User: A glutamate on one helix of my target, a carrier domain-containing protein from Actinomycetes, lies where a nanobody's CDR1 and CDR3 meet. What surrounds it?

Target: MNASPENAPSADERVLAVLRRTTLEIVPEVAPNSFTPERTLSDLGCNSIDRAEIVTLTMEELDIAVPVHEFHQGMDIGTLAALMRKQL

Starting nanobody: QVQLQESGGGLVQAGGSLRLSCTTSGFRVSVFPFSWFRQAPGEEREFVGAIRRKDGSTDYADSVEGRFTISRDNAKNTFYLQMNSLKTEDTAVYYCARRRVLVGILSSEENVNVWGQGTQVTVSS

Co-folded model of the target and the binder:
């Protein structure tokens, strides 16, 4: 008898999944396969209001709080996720 | 893909009622504030009402307050506009609109980032 597929996602996978979904909801023009840890949200076409909304909604869903000044425009998605991951 | 599609428009006699639906896809309805706008022929598009994302509280234009009610159904990914006591001046194309999350002026089109295609409501005397 086969068990269920994979166990619950890791904290890293959960943060990235929420961040990705939120980004695609806020800026539907973003191609789903362009969302990679090496890119910045600005690279994907997210303006400053988009990025603020993405970060705010992601933190809200994860039930974490990171001071807004911790987030920089040039921060890649992987670093952004790691910063949020620390608060889990 | 984020999409909004209005339905439920049609012809109704003055004093009647009509319920519009805005079916959404590509996002969770509880996450975003929403508005209804309308545009009569030869007129500018005008605010009808809005629903806030967190508490679901609503605001309405003075011309429709007390007659129109906005609601949402998270399970069906749908927003509604219940229109009662309709008047001939309510005749318009009605648009549902998804709004930016962090901006506070609900009556402004400036903060709309996704529009529906519109549905015609005609109120005959």
């Amino acid at each position: 008898m086969n068990a269920s597929p994979e166990n619950a996602p890791s904290a890293d996978e959960r943060v990235l999944a929420v961040l990705r979904r939120t980004t695609l909801e806020i800026v539907p023009e973003v191609a789903p396969n362009s969302f990679t840890p090496e890119r910045t949200l600005s690279d994907l076409g997210c303006n400053s209001i988009d990025r603020a909304e993405i970060v705010t909604l992601t933190m809200e869903e994860l039930d974490i709080a990171v001071p807004v000044h911790e987030f920089h425009q040039g921060m890649d998605i992987g670093t952004l996720a790691a910063l949020m991951r620390k608060q889990l | 893909q984020v999409q909004l599609q209005e339905s439920g428009g049609g012809l109704v006699q003055a004093g009647g009622s009509l319920r519009l639906s805005c079916t959404t896809s590509g996002f969770r309805v509880s996450v975003f504030p929403f508005s209804w706008f309308r545009q009569a022929p030869g007129e500018e598009r005008e605010f009808v009402g809005a629903i806030r994302r967190k508490d679901g509280s609503t605001d309405y234009a003075d011309s429709v307050e007390g007659r129109f009610t906005i609601s949402r159904d998270n399970a069906k990914n749908t927003f509604y506009l219940q229109m009662n006591s309709l008047k001939t001046e309510d005749t318009a194309v009605y648009y549902c609109a998804r709004r930016r999350v962090l901006v506070g002026i609900l009556s402004s089109e400036e903060n709309v980032n996704v529009w529906g295609q519109g549905t015609q409501v005609t109120v005959s005397s």

Reply: That is target E25, numbering each chain sequentially rather than by an antibody scheme. It shares a largely helical surface with acidic D50, E53, E60 and E61, hydrophobic I26, I49 and L57, and basic R21. All structures and binding outcomes here are computed, not measured.

User: Binder R28 forms salt bridges with target E25 and E61, makes a backbone hydrogen bond to E25, and rests against R21. Does R28→D leave binding unchanged?

Reply: No, predicted binding goes down. Aspartate only grazes target E25, and its negative charge is probably unwelcome among glutamates. The start remains the incumbent, the best design so far.

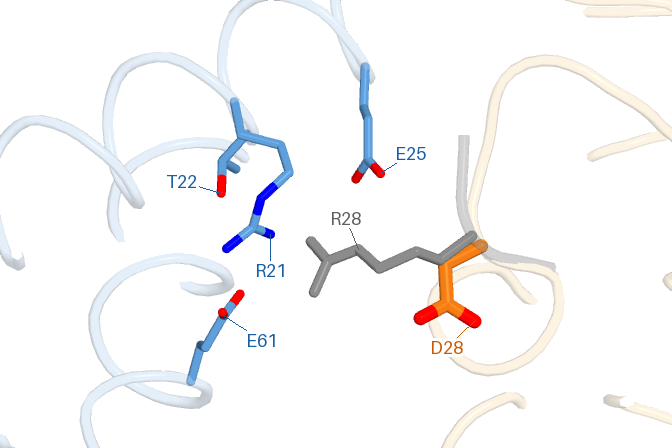
R28→D near target R21, T22, E25 and E61, with the old side chain gray, the new one orange and target residues blue. Only one of the repeated predictions is pictured each time, with dashes for its possible hydrogen bonds; the description keeps to bonds found in a majority of the models.

User: Binder V31 in CDR1 touches target L57, while R99 in CDR3 has no lasting contact. What is the net effect of V31→R together with R99→V?

Reply: A predicted net gain, making this candidate the incumbent. R31 still touches target L57, hydrogen-bonds to its backbone, and forms salt bridges with E60 and E61; V99 makes no lasting contact. The new charge pairs are a plausible cause, but this comparison cannot separate the replacements.

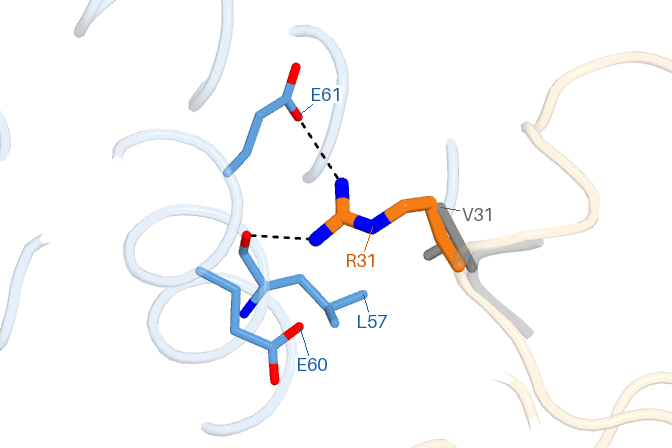
V31→R with target L57, E60 and E61.

User: Binder R28 still pairs with target E25 and E61, close to R21. Explain whether R28→T gains or loses affinity.

Reply: It gains predicted affinity and is carried forward. T28 keeps the backbone bond to target E25, while binder R31 now hydrogen-bonds to target T22 and approaches R21. A neutral residue may relieve crowding of positive charges without the repulsion aspartate would bring.

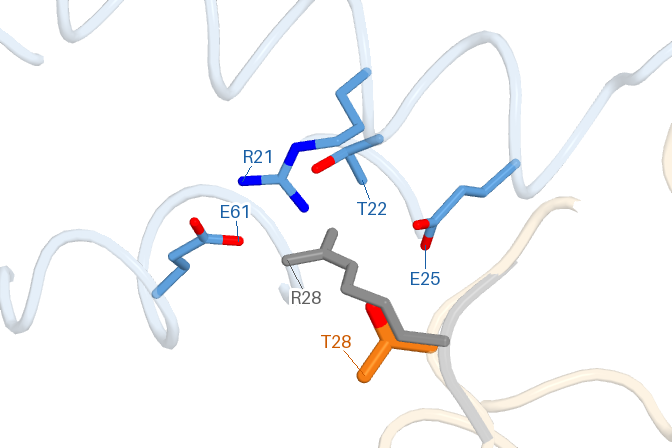
R28→T with target R21, T22, E25 and E61.

User: In CDR3, R100 lies against target I49 and E53 and forms salt bridges with D50 and E53. Is R100→L better, worse or the same?

Reply: Far worse in the prediction, so R100 stays. Leucine retains only contact with target E53, suggesting that this acidic patch needs a positive partner.

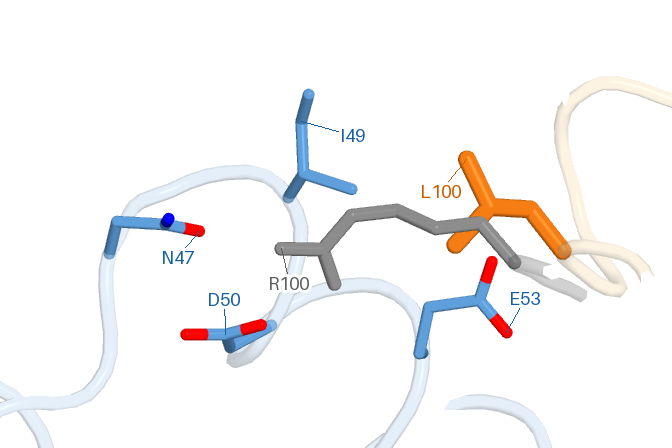
R100→L with target N47, I49, D50 and E53.

User: L102 in CDR3 nestles against target A52, E53 and T56, its backbone hydrogen-bonded to E53. Would you expect L102→A to help?

Reply: No, it should greatly hinder engagement. Alanine keeps the bond and contact with target E53 but loses A52 and T56, probably being too short to cover that stretch of helix.

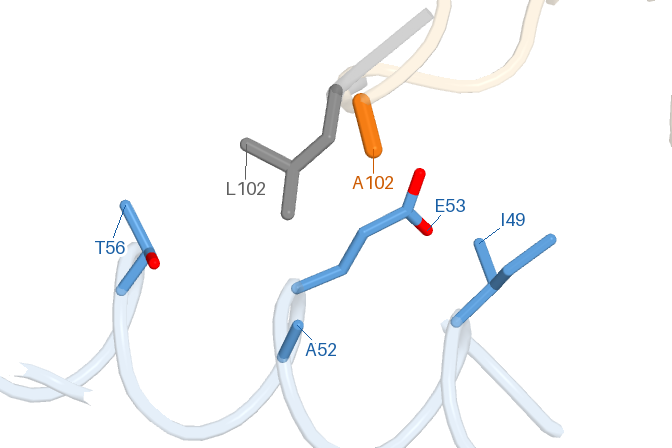
L102→A with target I49, A52, E53 and T56.

User: N113 in CDR3 just brushes target I26. If the incumbent acquires N113→G, which way does binding move?

Reply: Probably nowhere; the prediction is about flat, and N113 stays. Glycine has no lasting contact, while framework V2 picks up target E25. The asparagine seems to contribute little.

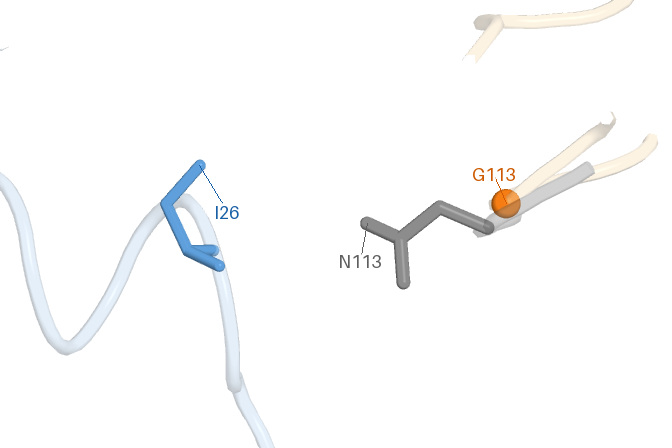
N113→G with target I26.

User: Binder R31, near target R21, now pairs with E25 and E61, touches T22 and L57, and hydrogen-bonds to T22 and the L57 backbone. Does R31→T leave binding unchanged?

Reply: No, predicted binding falls sharply. Threonine keeps only contact with target L57. Binder T28 also loses its backbone bond to target E25, and binder F32 its contact with L57. A short, neutral side chain apparently cannot sustain this network.

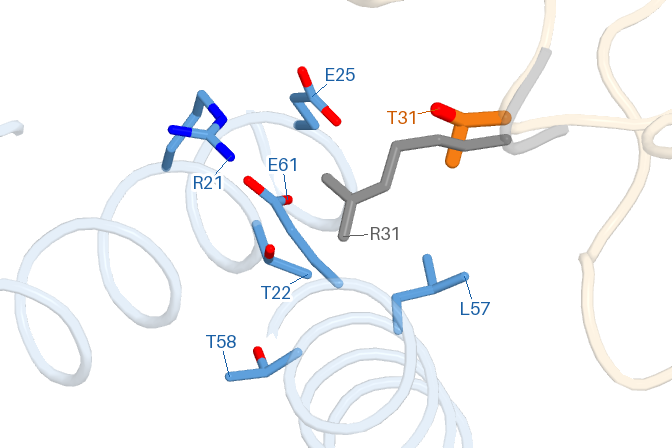
R31→T with target R21, T22, E25, L57, T58 and E61.

User: F32 in CDR1 sits against target I26 and L57. What is the net effect of F32→Y?

Reply: Essentially none is predicted, so F32 stays. Tyrosine keeps those contacts and touches and hydrogen-bonds to target E25, which binder V2 also reaches. The new bond may only repay the cost of taking polar groups out of water.

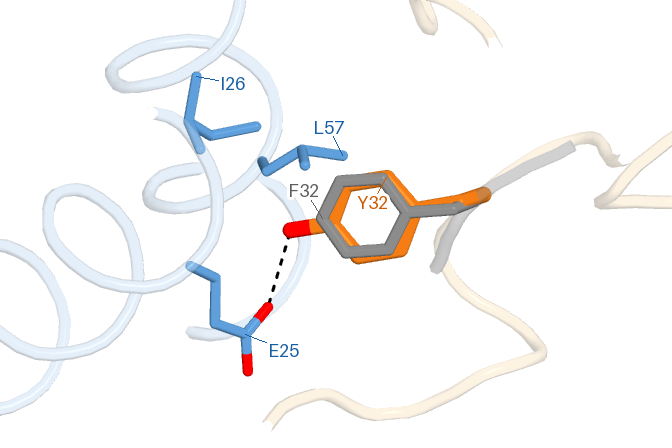
F32→Y with target E25, I26 and L57.

User: Returning to binder L102, against target A52, E53 and T56, explain whether L102→K gains or loses affinity.

Reply: It loses predicted affinity. Lysine keeps the same neighbors and the backbone bond, so the contacts do not explain the loss. Leucine's branched, nonpolar shape may simply fit better.

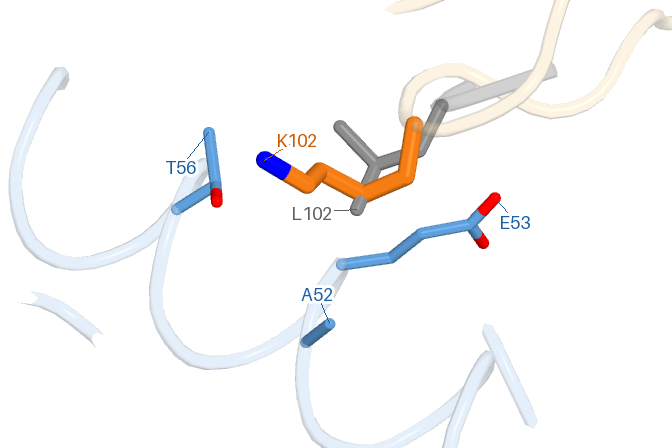
L102→K with target A52, E53 and T56.

User: G104 in CDR3 has no persistent contact with the target. Is G104→R better, worse or the same?

Reply: Better, by prediction, and this candidate becomes the incumbent. Arginine makes no persistent contact either, so the cause is unclear. Longer-range attraction to the acidic surface or a less flexible loop are possibilities.

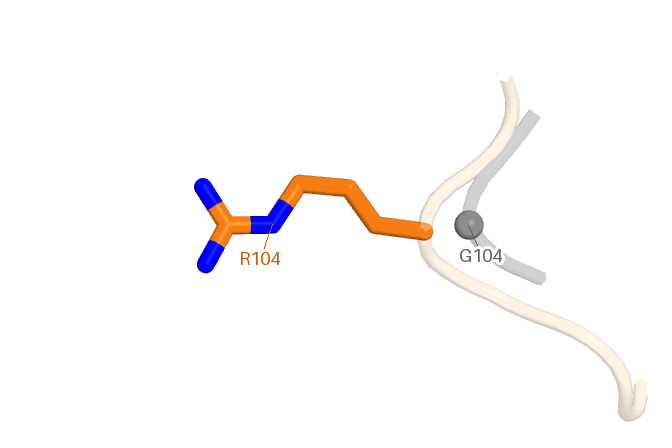
G104→R, with no target residue close enough to draw.

User: V101 in CDR3 touches target E53 and L57, with a backbone hydrogen bond to E53. Would you expect V101→M to help?

Reply: No, it is expected to hinder engagement. Methionine keeps those interactions and adds target T56, so lost contacts are not the explanation. Its longer, flexible side chain may cost more to hold in place.

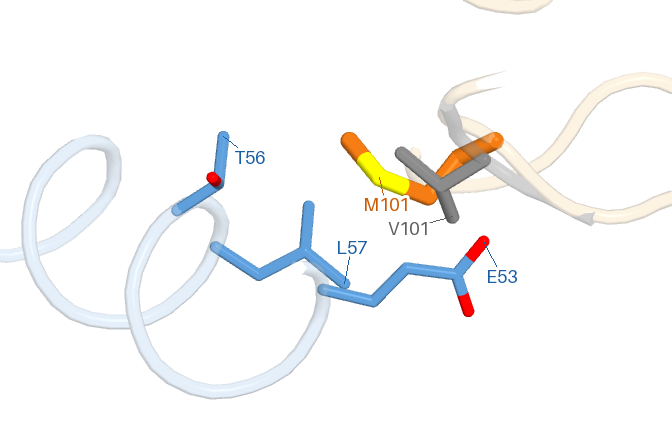
V101→M with target E53, T56 and L57.

User: Suppose binder R31, which links target T22, E25, L57 and E61, reverts through R31→V. Which way does binding move?

Reply: Steeply downward, in the model. Valine touches only target L57, and binder T28 loses its hydrogen bonds to target E25. Since binder V99 remains, this isolates the value of R31 in the incumbent, probably a matter of reach and charge.

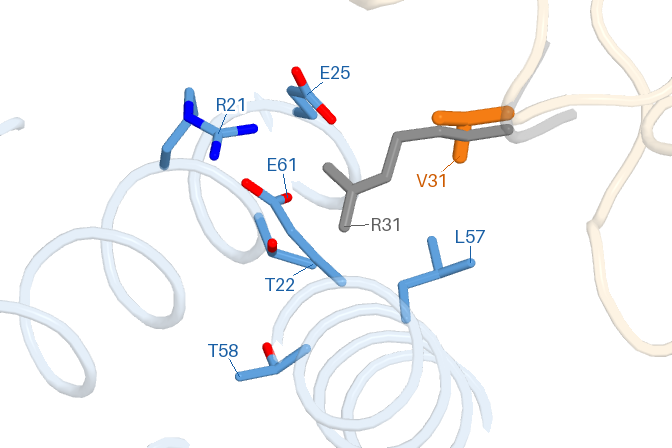
R31→V with target R21, T22, E25, L57, T58 and E61.

User: Binder R53 in CDR2 forms a salt bridge with target E60. Does R53→N leave binding unchanged?

Reply: No, computed binding goes down. Shorter, uncharged asparagine makes no lasting contact, suggesting that the bridge matters even with binder K54 next door.

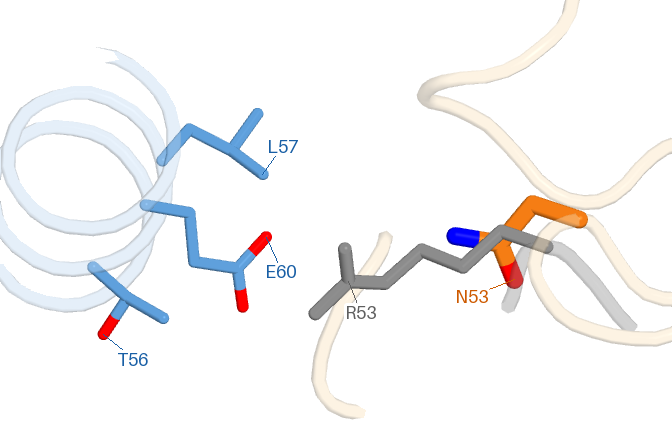
R53→N with target T56, L57 and E60.

User: R98 in CDR3 hydrogen-bonds to the backbone of target E25. What is the net effect of R98→F?

Reply: A large predicted loss. Phenylalanine merely skims target E25 and I26, and a new bond from binder N113 to the target I26 backbone does not compensate. The likely problem is that the ring cannot donate a hydrogen bond.

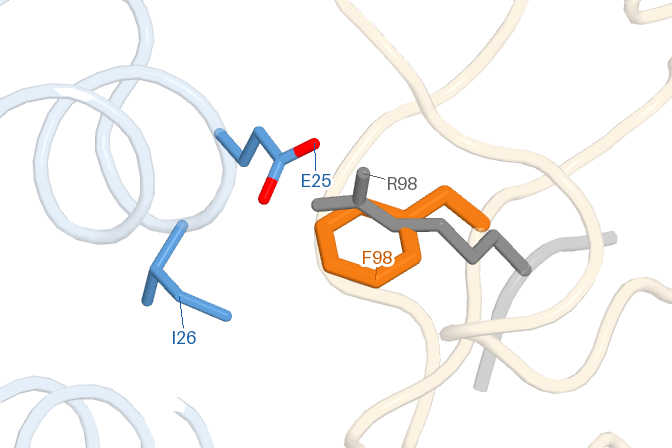
R98→F with target E25 and I26.

User: Binder N113 has only its glancing contact with target I26. Explain whether N113→W gains or loses affinity.

Reply: It loses modelled affinity. Tryptophan hydrogen-bonds to the target I26 backbone, but binder R31 no longer rests on target L57. Since glycine is tolerated here, the added bulk may be unsettling the fit.

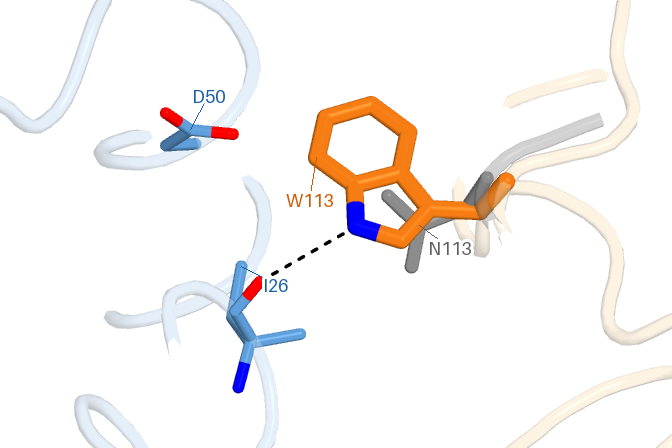
N113→W with target I26 and D50.

User: F27 in CDR1 leans on target E25. Is F27→V better, worse or the same?

Reply: Worse, as computed. Valine hardly reaches target E25. The larger ring probably covers that side chain better and may also support the loop's shape.

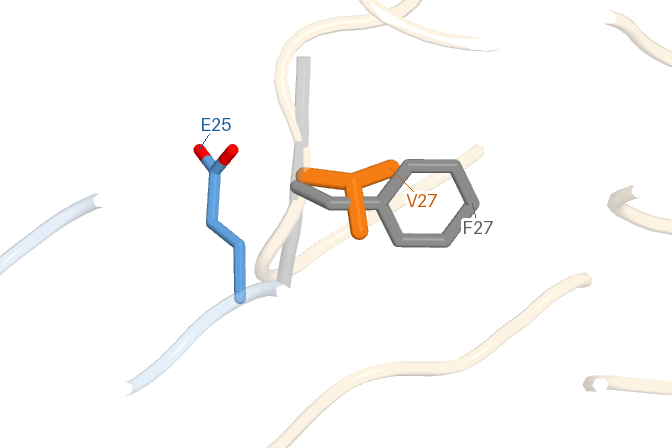
F27→V with target E25.

User: Would you expect L102→D to help, where the binder's leucine covers target A52, E53 and T56?

Reply: No, it is predicted to hinder engagement severely. Aspartate only grazes target T56 and loses the backbone bond to E53, while binder T28 loses its backbone bond to target E25. Lost nonpolar contact and repulsion from target E53 probably combine.

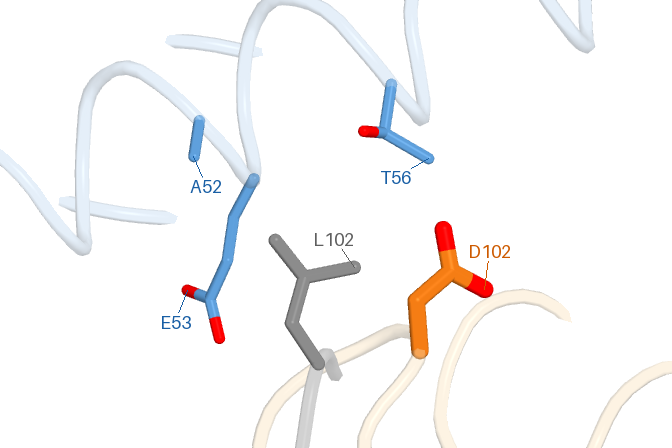
L102→D with target A52, E53 and T56.

User: If the incumbent acquires R31→L, replacing the arginine that engages target T22, E25, L57 and E61, where does binding go?

Reply: Far downward, according to the prediction. Leucine makes only faint contact with target E25 and L57. Like threonine and valine, it seems unable to stand in for arginine's charge and far-reaching hydrogen bonds.

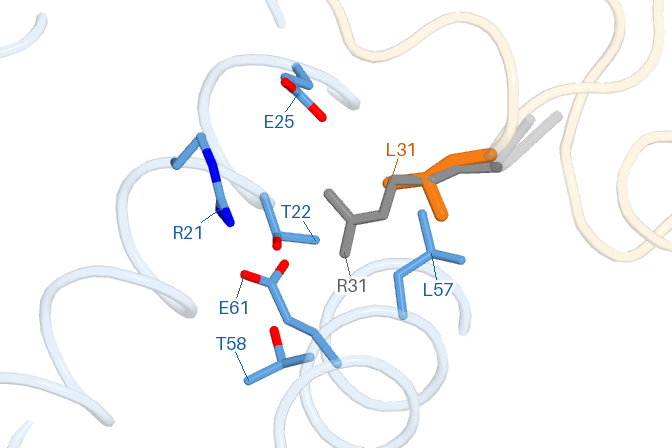
R31→L with target R21, T22, E25, L57, T58 and E61.

User: Which candidate ranks best overall?

Reply: The one carrying R28→T, V31→R, R99→V and G104→R. Its predicted binding is far better than the start's, with moderate confidence in the modelled interface.

Its sequence: QVQLQESGGGLVQAGGSLRLSCTTSGFTVSRFPFSWFRQAPGEEREFVGAIRRKDGSTDYADSVEGRFTISRDNAKNTFYLQMNSLKTEDTAVYYCARVRVLVRILSSEENVNVWGQGTQVTVSS

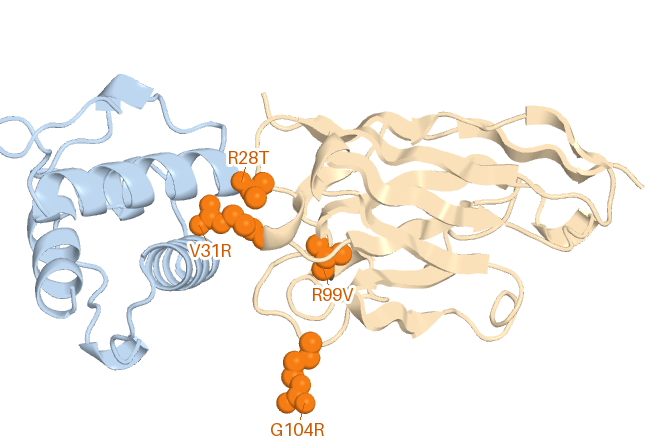
The final complex, with the target pale blue, the binder pale orange and side chains differing from the start as orange spheres.

User: What does this target want from a binder?

Reply: The predictions favor well-placed arginines: binder R31 for target E25 and E61, binder R100 for target D50 and E53, binder R53 for target E60, and binder R98 for the target E25 backbone. Arginine is also favored at binder 104, for uncertain reasons.

Alongside these, they favor close nonpolar fits on the binder: leucine at 102, compact valine at 101 and phenylalanine at 27, with either phenylalanine or tyrosine at 32. Positive charge does not help everywhere, since threonine outranks arginine at binder 28 and leucine outranks lysine at 102. The predictions argue against aspartate at either position, shrinking 27 or 102, enlarging 101 or 113, and trading the key arginines for neutral side chains.